Recognition of a bacterial glutaredoxin by an antibody Fv

A surface that mixes hydrocarbon, charge and exposed backbone poses a difficult problem, because a partner must cover the nonpolar patches while compensating each polar group that loses its water. A bacterial glutaredoxin presented such a surface, spread across helices, strands and loops, to an antibody Fv. All structures and binding outcomes described here were predicted by computation, and none was measured.

Target sequence: MAKVVIYTVDYCPYCNKAKKLLKEKCIEFEDHDITANETEGRKQLGEMLGIEGRVSVPQIIINGKHIGGYTDLKALDESGKLDELFNSPTN

Starting Fv, numbered sequentially along each chain: VH: EVQLVESGGGLVQPGGSLRLSCAASGFTLSIFIMHWVRQAPGKGLEWVGWIWAAVSQDDYADSVKGRFTISADTSKNTAYLQMNSLRAEDTAVYYCARRGSYSNYWGQGTLVTVSS VL: DIQMTQSPSSLSASVGDRVTITCRASQDVVSYLAWYQQKPGKAPKLLIYSASSLQSGVPSRFSGSGSGTDFTLTISSLQPEDFATYYCQQNLFEPDTFGQGTKVEIK

The predicted pose of the binder on its target:
Amino acid sequence: MAKVVIYTVDYCPYCNKAKKLLKEKCIEFEDHDITANETEGRKQLGEMLGIEGRVSVPQIIINGKHIGGYTDLKALDESGKLDELFNSPTN
Amino acid sequence: EVQLVESGGGLVQPGGSLRLSCAASGFTLSIFIMHWVRQAPGKGLEWVGWIWAAVSQDDYADSVKGRFTISADTSKNTAYLQMNSLRAEDTAVYYCARRGSYSNYWGQGTLVTVSS
Amino acid sequence: DIQMTQSPSSLSASVGDRVTITCRASQDVVSYLAWYQQKPGKAPKLLIYSASSLQSGVPSRFSGSGSGTDFTLTISSLQPEDFATYYCQQNLFEPDTFGQGTKVEIK
């Protein structure tokens, strides 16, 4: 079973788009909202992912693998790969 | 300076158990995704599993699922690989690695030999 | 599981040669592919991530290309310190899978 973690801030339109996409695909996810401590949250996220400079949101991790942001998630969906990650009965 | 040091390798009989440690310095281990990767002598690399303590997630390769368990002790900044029901084919150098987008920090490895 | 097949298994080359190693995935992994270098007795070192992005501190003579199922690591001018085994790894599907490795020997 795939495990999804997403890092967000509550005012971010791309964060909301990413969560909407996951919900439409019936994909469960853990939302790590860093709004309340955004400066420190962005620093920790950048360090965790090895991103130099300003780290953007959302950031999406699937099965411990850093996928990227909304555009990367959308690209996986459009290519059919997102569905393949969450395949039915062989799991 | 980010450092990872594996320890706990050694010789063990088939069916035995062994616990490996991955001591981290220079970063808070629990917020990172930590991987275990092994390499049998003269062979390639094989993913074993990962832990992400901050979100209470882990997963394992099918070859070790049910026999190996990854854990973390945040007070010691250390990850562990508990290996049970060891088999000869588990003989390998075991590495821990910190995964950012990709595994860019690795320990030096610790050798586990499973032999009668 | 995604099988990653590297070619060749080994090669010998002279300092200054252009070296090309290929990696084929059994299914489309987009650009979620990394290349690692491993010297005897040492841990792997990340060279290339996201198929074509050079990891910080890695010499520019290393480059990666490809997407989907076919990927290439190129060393434009082989140096003595480049003799090592090189591994590709797909990083989209679980389990992570590595190629079997390509050993590069310097003549």
């Amino acid at each position: 079973m795939a495990k999804v973690v997403i890092y967000t801030v509550d005012y971010c339109p791309y964060c909301n788009k990413a969560k909407k996409l996951l919900k439409e695909k019936c994909i469960e996810f853990e939302d790590h909202d860093i709004t309340a401590n955004e400066t420190e949250g962005r620093k920790q996220l950048g360090e965790m992912l090895g991103i130099e400079g300003r780290v953007s949101v959302p950031q999406i991790i699937i099965n411990g693998k850093h996928i990227g942001g909304y555009t990367d998630l959308k690209a996986l969906d459009e290519s059919g790969k997102l569905d393949e990650l969450f395949n039915s009965p062989t799991n | 300076e980010v450092q990872l040091v594996e320890s706990g390798g050694g010789l063990v009989q088939p069916g035995g158990s062994l616990r490996l440690s991955c001591a981290a310095s220079g970063f808070t281990l629990s917020i990172f995704i930590m991987h275990w990767v092994r390499q049998a002598p003269g062979k390639g690399l094989e993913w074993v599993g990962w832990i992400w303590a901050a979100v209470s997630q882990d997963d394992y390769a099918d070859s070790v699922k049910g026999r190996f368990t990854i854990s973390a002790d945040t007070s010691k900044n250390t990850a562990y690989l508990q290996m049970n029901s060891l088999r000869a084919e588990d003989t390998a150098v075991y590495y821990c690695a910190r995964r950012g987008s990709y595994s860019n920090y690795w320990g030096q490895g610790t050798l586990v030999t499973v032999s009668s | 599981d995604i099988q990653m097949t590297q070619s060749p298994s080994s090669l010998s080359a002279s300092v200054g040669d252009r070296v090309t190693i290929t990696c084929r995935a059994s299914q489309d992994v987009v650009s979620y592919l990394a290349w690692y270098q491993q010297k005897p007795g040492k841990a792997p070192k990340l060279l290339i991530y996201s198929a074509s992005s050079l990891q910080s501190g890695v010499p520019s003579r290393f480059s990666g290309s490809g997407s989907g199922t076919d990927f290439t690591l190129t060393i434009s001018s082989l140096q003595p310190e480049d003799f090592a085994t090189y591994y590709c790894q797909q990083n989209l599907f679980e389990p992570d899978t590595f190629g079997q490795g390509t050993k590069v020997e310097i003549k």

Each candidate was compared with its parent, the best design up to that point. The first had tyrosine in place of light-chain Phe93, which rested on target Leu85. Predicted binding was essentially unchanged, and phenylalanine stayed. Tyrosine kept the contact and added a hydrogen bond to target Glu84, perhaps worth no more than the bonds to water it replaced.

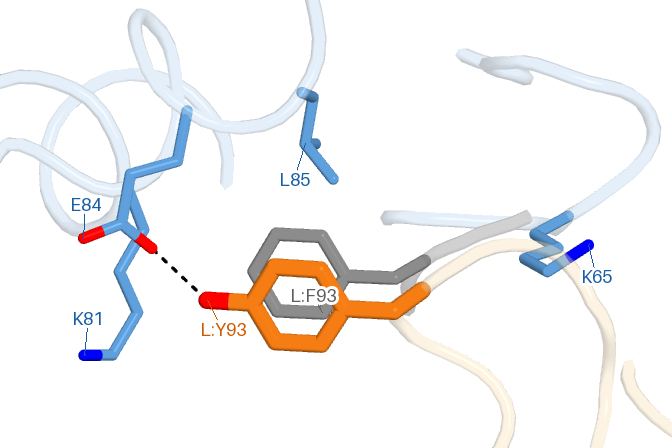
Light-chain Phe93 (old side chain, gray) and tyrosine (new, orange) are shown with target Lys65, Lys81, Glu84 and Leu85 (blue). Here and below, any dashes link polar atoms that lie close in one sampled model; the text counts only contacts that most of the models share.

Next came threonine in place of light-chain Glu94, which touched target Asn63 and formed a salt bridge with target Lys65. Predicted affinity increased, and this candidate became the parent. Threonine hydrogen-bonded to the same lysine. Since light-chain Asp96 also paired with that residue, a second carboxylate may have cost more to desolvate than it returned.

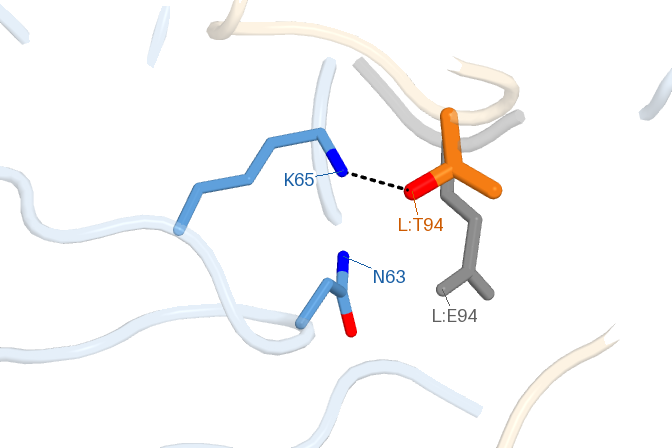
Threonine in place of light-chain Glu94 is shown with target Asn63 and Lys65.

One candidate combined asparagine in place of heavy-chain Ser103, valine in place of light-chain Phe93 and isoleucine in place of light-chain Thr94. On the target, the serine had grazed Gly50, the phenylalanine had covered Glu84 and Leu85, and the threonine had bonded to Lys65. The calculation strongly disfavored the combination. Asparagine found no steady partner, valine reached only target Leu85, and isoleucine traded the hydrogen bond for contact with target Asn63. Any of these changes could have contributed.

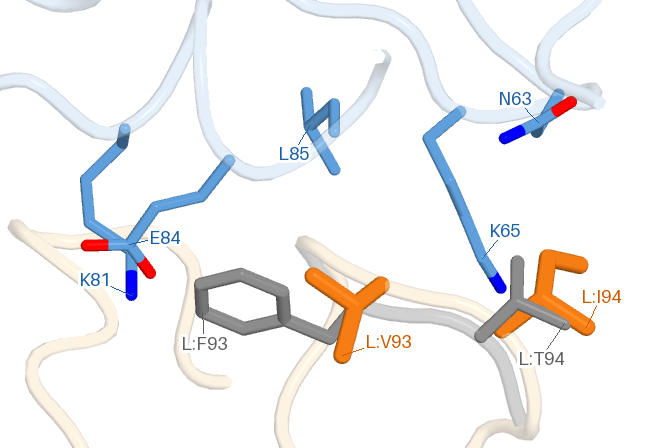
Valine and isoleucine in place of light-chain Phe93 and Thr94 are shown with target Asn63, Lys65, Glu84 and Leu85.

Glutamine was then tried in place of light-chain Thr94, the hydrogen-bond partner of target Lys65. Predicted binding was weaker. Glutamine also bonded to the lysine, so the contacts did not explain the difference, although ordering a longer side chain may have carried a cost.

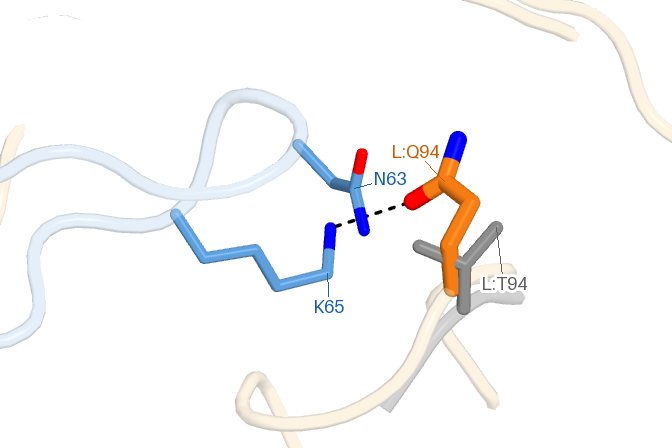
Glutamine in place of light-chain Thr94 appears with target Asn63 and Lys65.

Another swap put leucine in place of heavy-chain Gly100, which scarcely reached target Leu49. The predicted effect was positive, and leucine was carried forward. It lay against target Met48, Leu49, Ile61, Lys65 and His66, probably filling a largely nonpolar hollow. Backbone hydrogen bonding to target Leu49 also shifted from heavy-chain Ser101 to its CDR-H3 neighbors Tyr102 and Ser103.

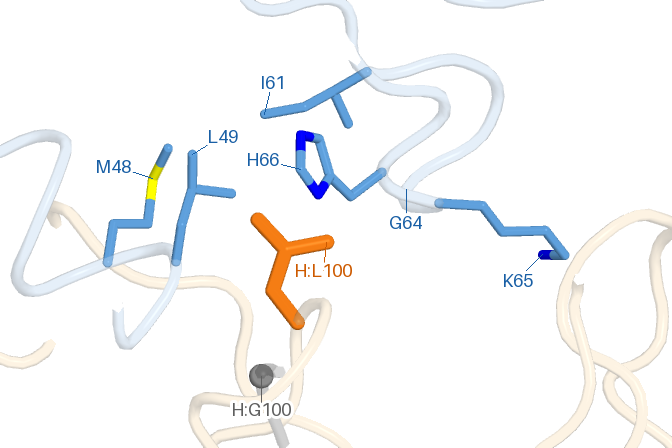
Leucine in place of heavy-chain Gly100 appears with target Met48, Leu49, Ile61, Lys65 and His66.

Three heavy-chain swaps followed together: tyrosine in place of Val55, phenylalanine in place of Tyr102 and isoleucine in place of Ser103. Valine had touched target Glu30, while the other two bonded to the backbone of target Leu49, the old tyrosine also meeting target Gly50 and Ile51. Predicted affinity decreased sharply. The new tyrosine touched target Val5 and Glu30 and hydrogen-bonded to target Tyr7 and His32, but both CDR-H3 replacements lost steady contact, and heavy-chain Trp52 and Leu100 lost some packing. Those losses probably outweighed the gains.

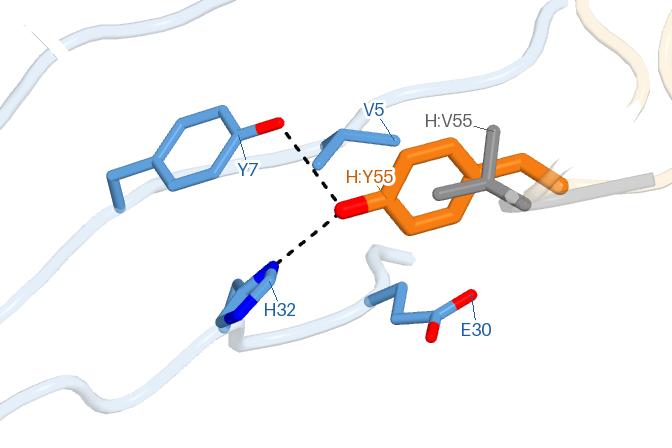
Tyrosine in place of heavy-chain Val55 appears with target Val5, Tyr7, Glu30 and His32.

Alanine in place of light-chain Val30 shortened a residue that only brushed target Leu76 and Lys81. The predicted effect was neutral, and the parent was retained. Alanine settled against the lysine, suggesting that valine's extra carbons contributed little.

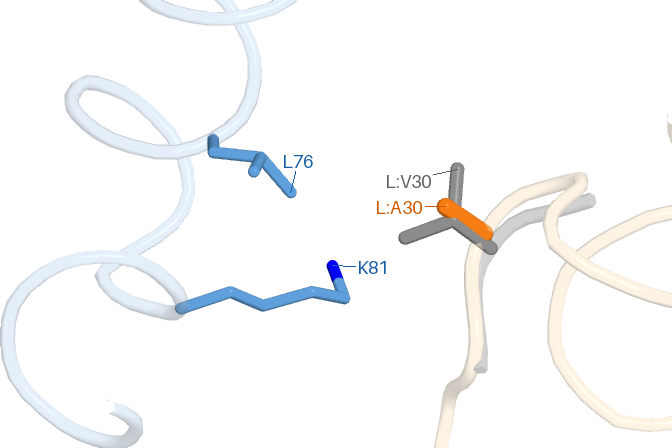
Alanine in place of light-chain Val30 is drawn with target Leu76 and Lys81.

With arginine in place of heavy-chain Val55, which leaned on target Glu30, the Fv was predicted to bind more weakly. Arginine formed a salt bridge with that glutamate and a hydrogen bond with target His32, but heavy-chain Trp52 lost contact with target Met48. As with tyrosine here, the larger residue may have gained polar bonds at the expense of neighboring packing.

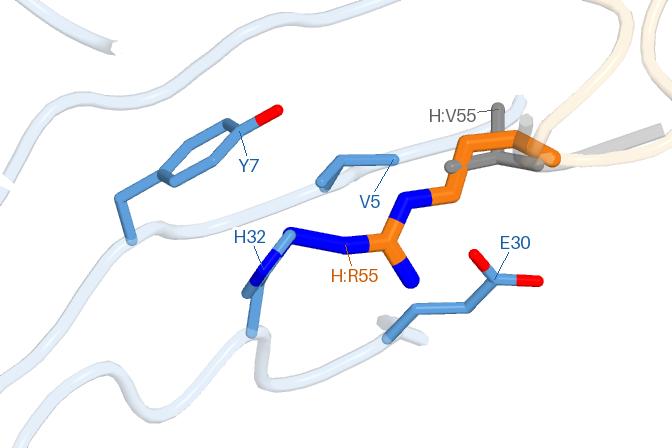
Arginine in place of heavy-chain Val55 is drawn with target Val5, Tyr7, Glu30 and His32.

Phenylalanine in place of heavy-chain Leu100 altered the side chain lying among target Met48, Leu49, Ile61, Lys65 and His66. The calculation disfavored it. The ring kept the hydrophobic partners but lost the lysine and histidine, so the hollow apparently suited a branched shape better than a flat one.

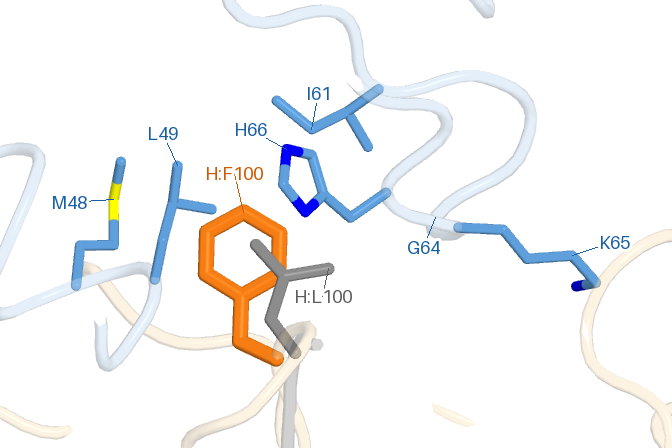
Phenylalanine in place of heavy-chain Leu100 is drawn with target Met48, Leu49, Ile61, Lys65 and His66.

The next candidate carried tyrosine in place of heavy-chain Ser103, phenylalanine in place of light-chain Val30 and methionine in place of light-chain Tyr32. The serine and old tyrosine had bonded to the target backbone at Leu49 and Ile67, respectively, while the valine skimmed target Leu76 and Lys81. Predicted binding was much weaker. Phenylalanine covered target Leu76, Ser79 and Lys81, but both hydrogen bonds disappeared, as did that of heavy-chain Tyr102. The lost bonds were a likely cause, though no swap was isolated.

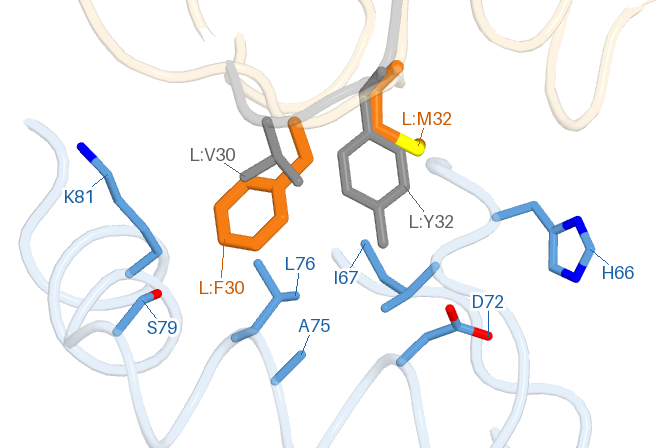
Phenylalanine and methionine in place of light-chain Val30 and Tyr32 are shown with target His66, Ile67, Leu76, Ser79 and Lys81.

Arginine was tried in place of light-chain Leu92, which sat against target Leu76 and Leu85. The predicted effect was strongly negative. No reliable complex emerged, so new contacts could not be assigned, but a charge would plausibly be poorly tolerated between these helical leucines.

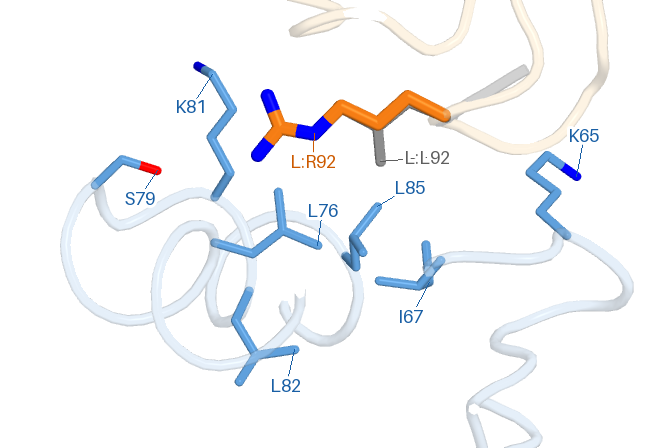
Arginine in place of light-chain Leu92 is overlaid on the parent's pose near target Leu76, Leu82 and Leu85.

Methionine in place of heavy-chain Ile31, isoleucine in place of heavy-chain Trp50 and proline in place of light-chain Asp96 came together. On the target, the old isoleucine had touched Gln44, the tryptophan had covered Asn63 and Gly64, and the aspartate had paired with Lys65. Predicted affinity decreased greatly, and the Fv could not be placed with confidence. Losing the aromatic surface or the salt bridge, or constraining the backbone with proline, could each have mattered.

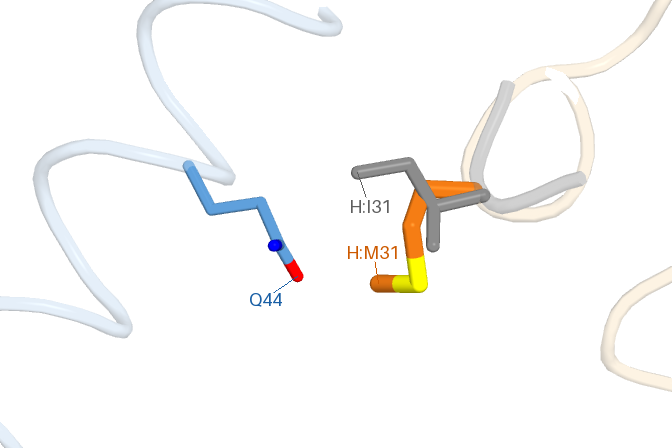
Methionine in place of heavy-chain Ile31 is overlaid on the parent's pose near target Gln44.

Glutamate in place of light-chain Asp96 lengthened the salt-bridge partner of target Lys65 by one methylene. This candidate was predicted to bind far more weakly. Glutamate touched the lysine without forming the bridge, and heavy-chain Ser103 lost its hold on target Leu49. The ion pair seemed to depend on exact reach as well as charge.

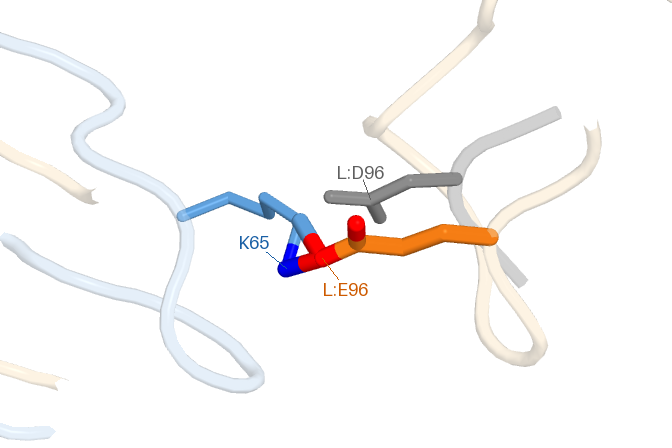
Glutamate in place of light-chain Asp96 appears with target Lys65.

Tryptophan in place of heavy-chain Phe32 enlarged the ring resting on target Glu47 and Met48. Predicted binding was weaker. The indole kept both partners, but heavy-chain Ser103 lost its backbone bond to target Leu49, possibly because the added bulk displaced CDR-H3.

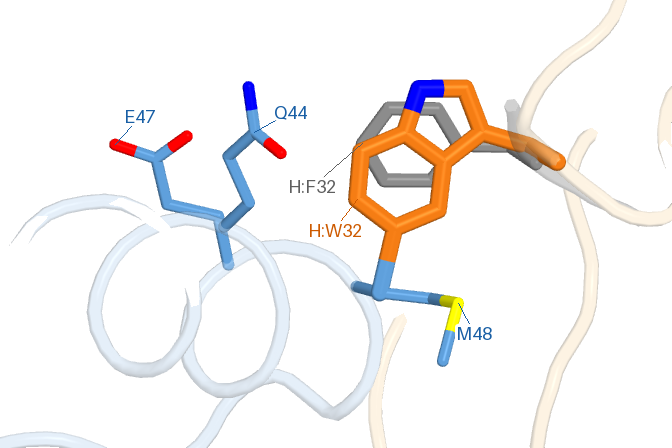
Tryptophan in place of heavy-chain Phe32 appears with target Gln44, Glu47 and Met48.

Tryptophan was also tried in place of heavy-chain Ser103, which touched target Leu49 and bonded to its backbone. The calculation strongly disfavored the swap. Tryptophan made no lasting contact, and heavy-chain Leu100 parted from target Lys65. Asparagine, isoleucine and tyrosine had likewise lost contact here, suggesting that the backbones could pair only when this side chain was small.

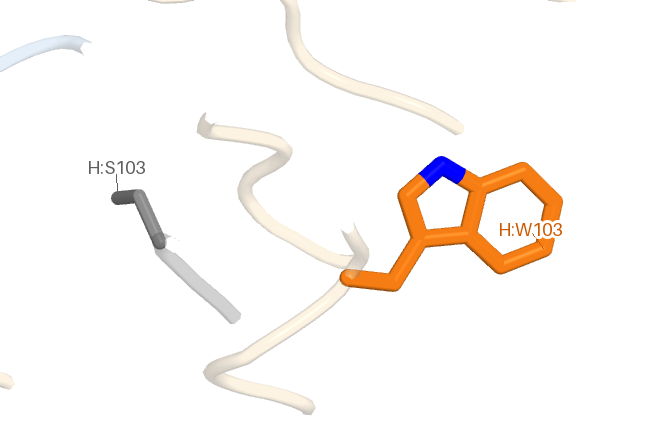
Tryptophan in place of heavy-chain Ser103 is shown with the parent overlaid on the new pose and no target residue near enough to draw.

Another candidate had arginine in place of heavy-chain Ile31, glutamine in place of heavy-chain Tyr102 and leucine in place of light-chain Asn91. On the target, the isoleucine had met Gln44, the tyrosine had bonded to Leu49 and covered Gly50 and Ile51, and the asparagine had grazed Lys65. Predicted binding was stronger, and all three swaps were kept. Arginine only brushed target Gln44 and Met48, glutamine preserved the backbone bond and contact with target Gly50, and leucine pressed against target Lys65. Heavy-chain Ser103 lost its packing but retained its hydrogen bond. Covering the lysine's hydrocarbon stem may have helped, but the credit could not be apportioned.

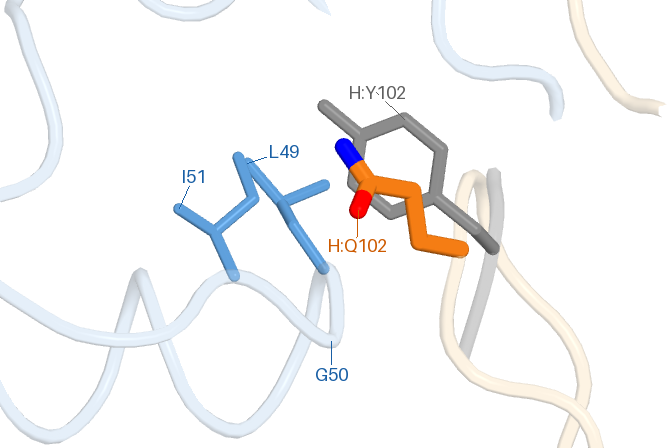
Glutamine in place of heavy-chain Tyr102 appears with target Leu49, Gly50 and Ile51.

This candidate was the best overall, with a confidently modelled interface and much stronger predicted binding than the starting Fv. It differed from the start by heavy-chain Arg31, Leu100 and Gln102 and light-chain Leu91 and Thr94.

Final Fv: VH: EVQLVESGGGLVQPGGSLRLSCAASGFTLSRFIMHWVRQAPGKGLEWVGWIWAAVSQDDYADSVKGRFTISADTSKNTAYLQMNSLRAEDTAVYYCARRLSQSNYWGQGTLVTVSS VL: DIQMTQSPSSLSASVGDRVTITCRASQDVVSYLAWYQQKPGKAPKLLIYSASSLQSGVPSRFSGSGSGTDFTLTISSLQPEDFATYYCQQLLFTPDTFGQGTKVEIK

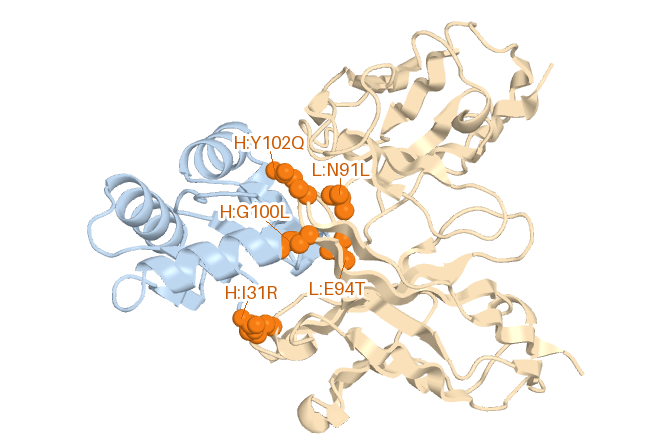
The final complex is shown with the target pale blue, the Fv pale orange and the side chains changed from the start as orange spheres.

The predictions favored a branched hydrophobic residue, leucine, at heavy-chain position 100, against target Met48, Leu49 and Ile61. They also favored backbone pairing from heavy-chain positions 102 and 103 to target Leu49, with a small serine at 103. Target Lys65 was best served by short partners, light-chain Asp96 for charge and Thr94 for a neutral hydrogen bond, while target Leu76 and Leu85 suited the nonpolar light-chain Leu92. Heavy-chain Phe32, Trp50 and Trp52 and light-chain Tyr32 and Phe93 supplied aromatic contacts, although the need for each ring was not tested separately.

The calculation disfavored a positive charge at light-chain position 92, longer polar side chains at light-chain positions 94 and 96, and further bulk at heavy-chain positions 32, 55, 100 and 103. New hydrogen bonds or salt bridges brought no net predicted benefit when the existing packing and backbone pairing were disturbed.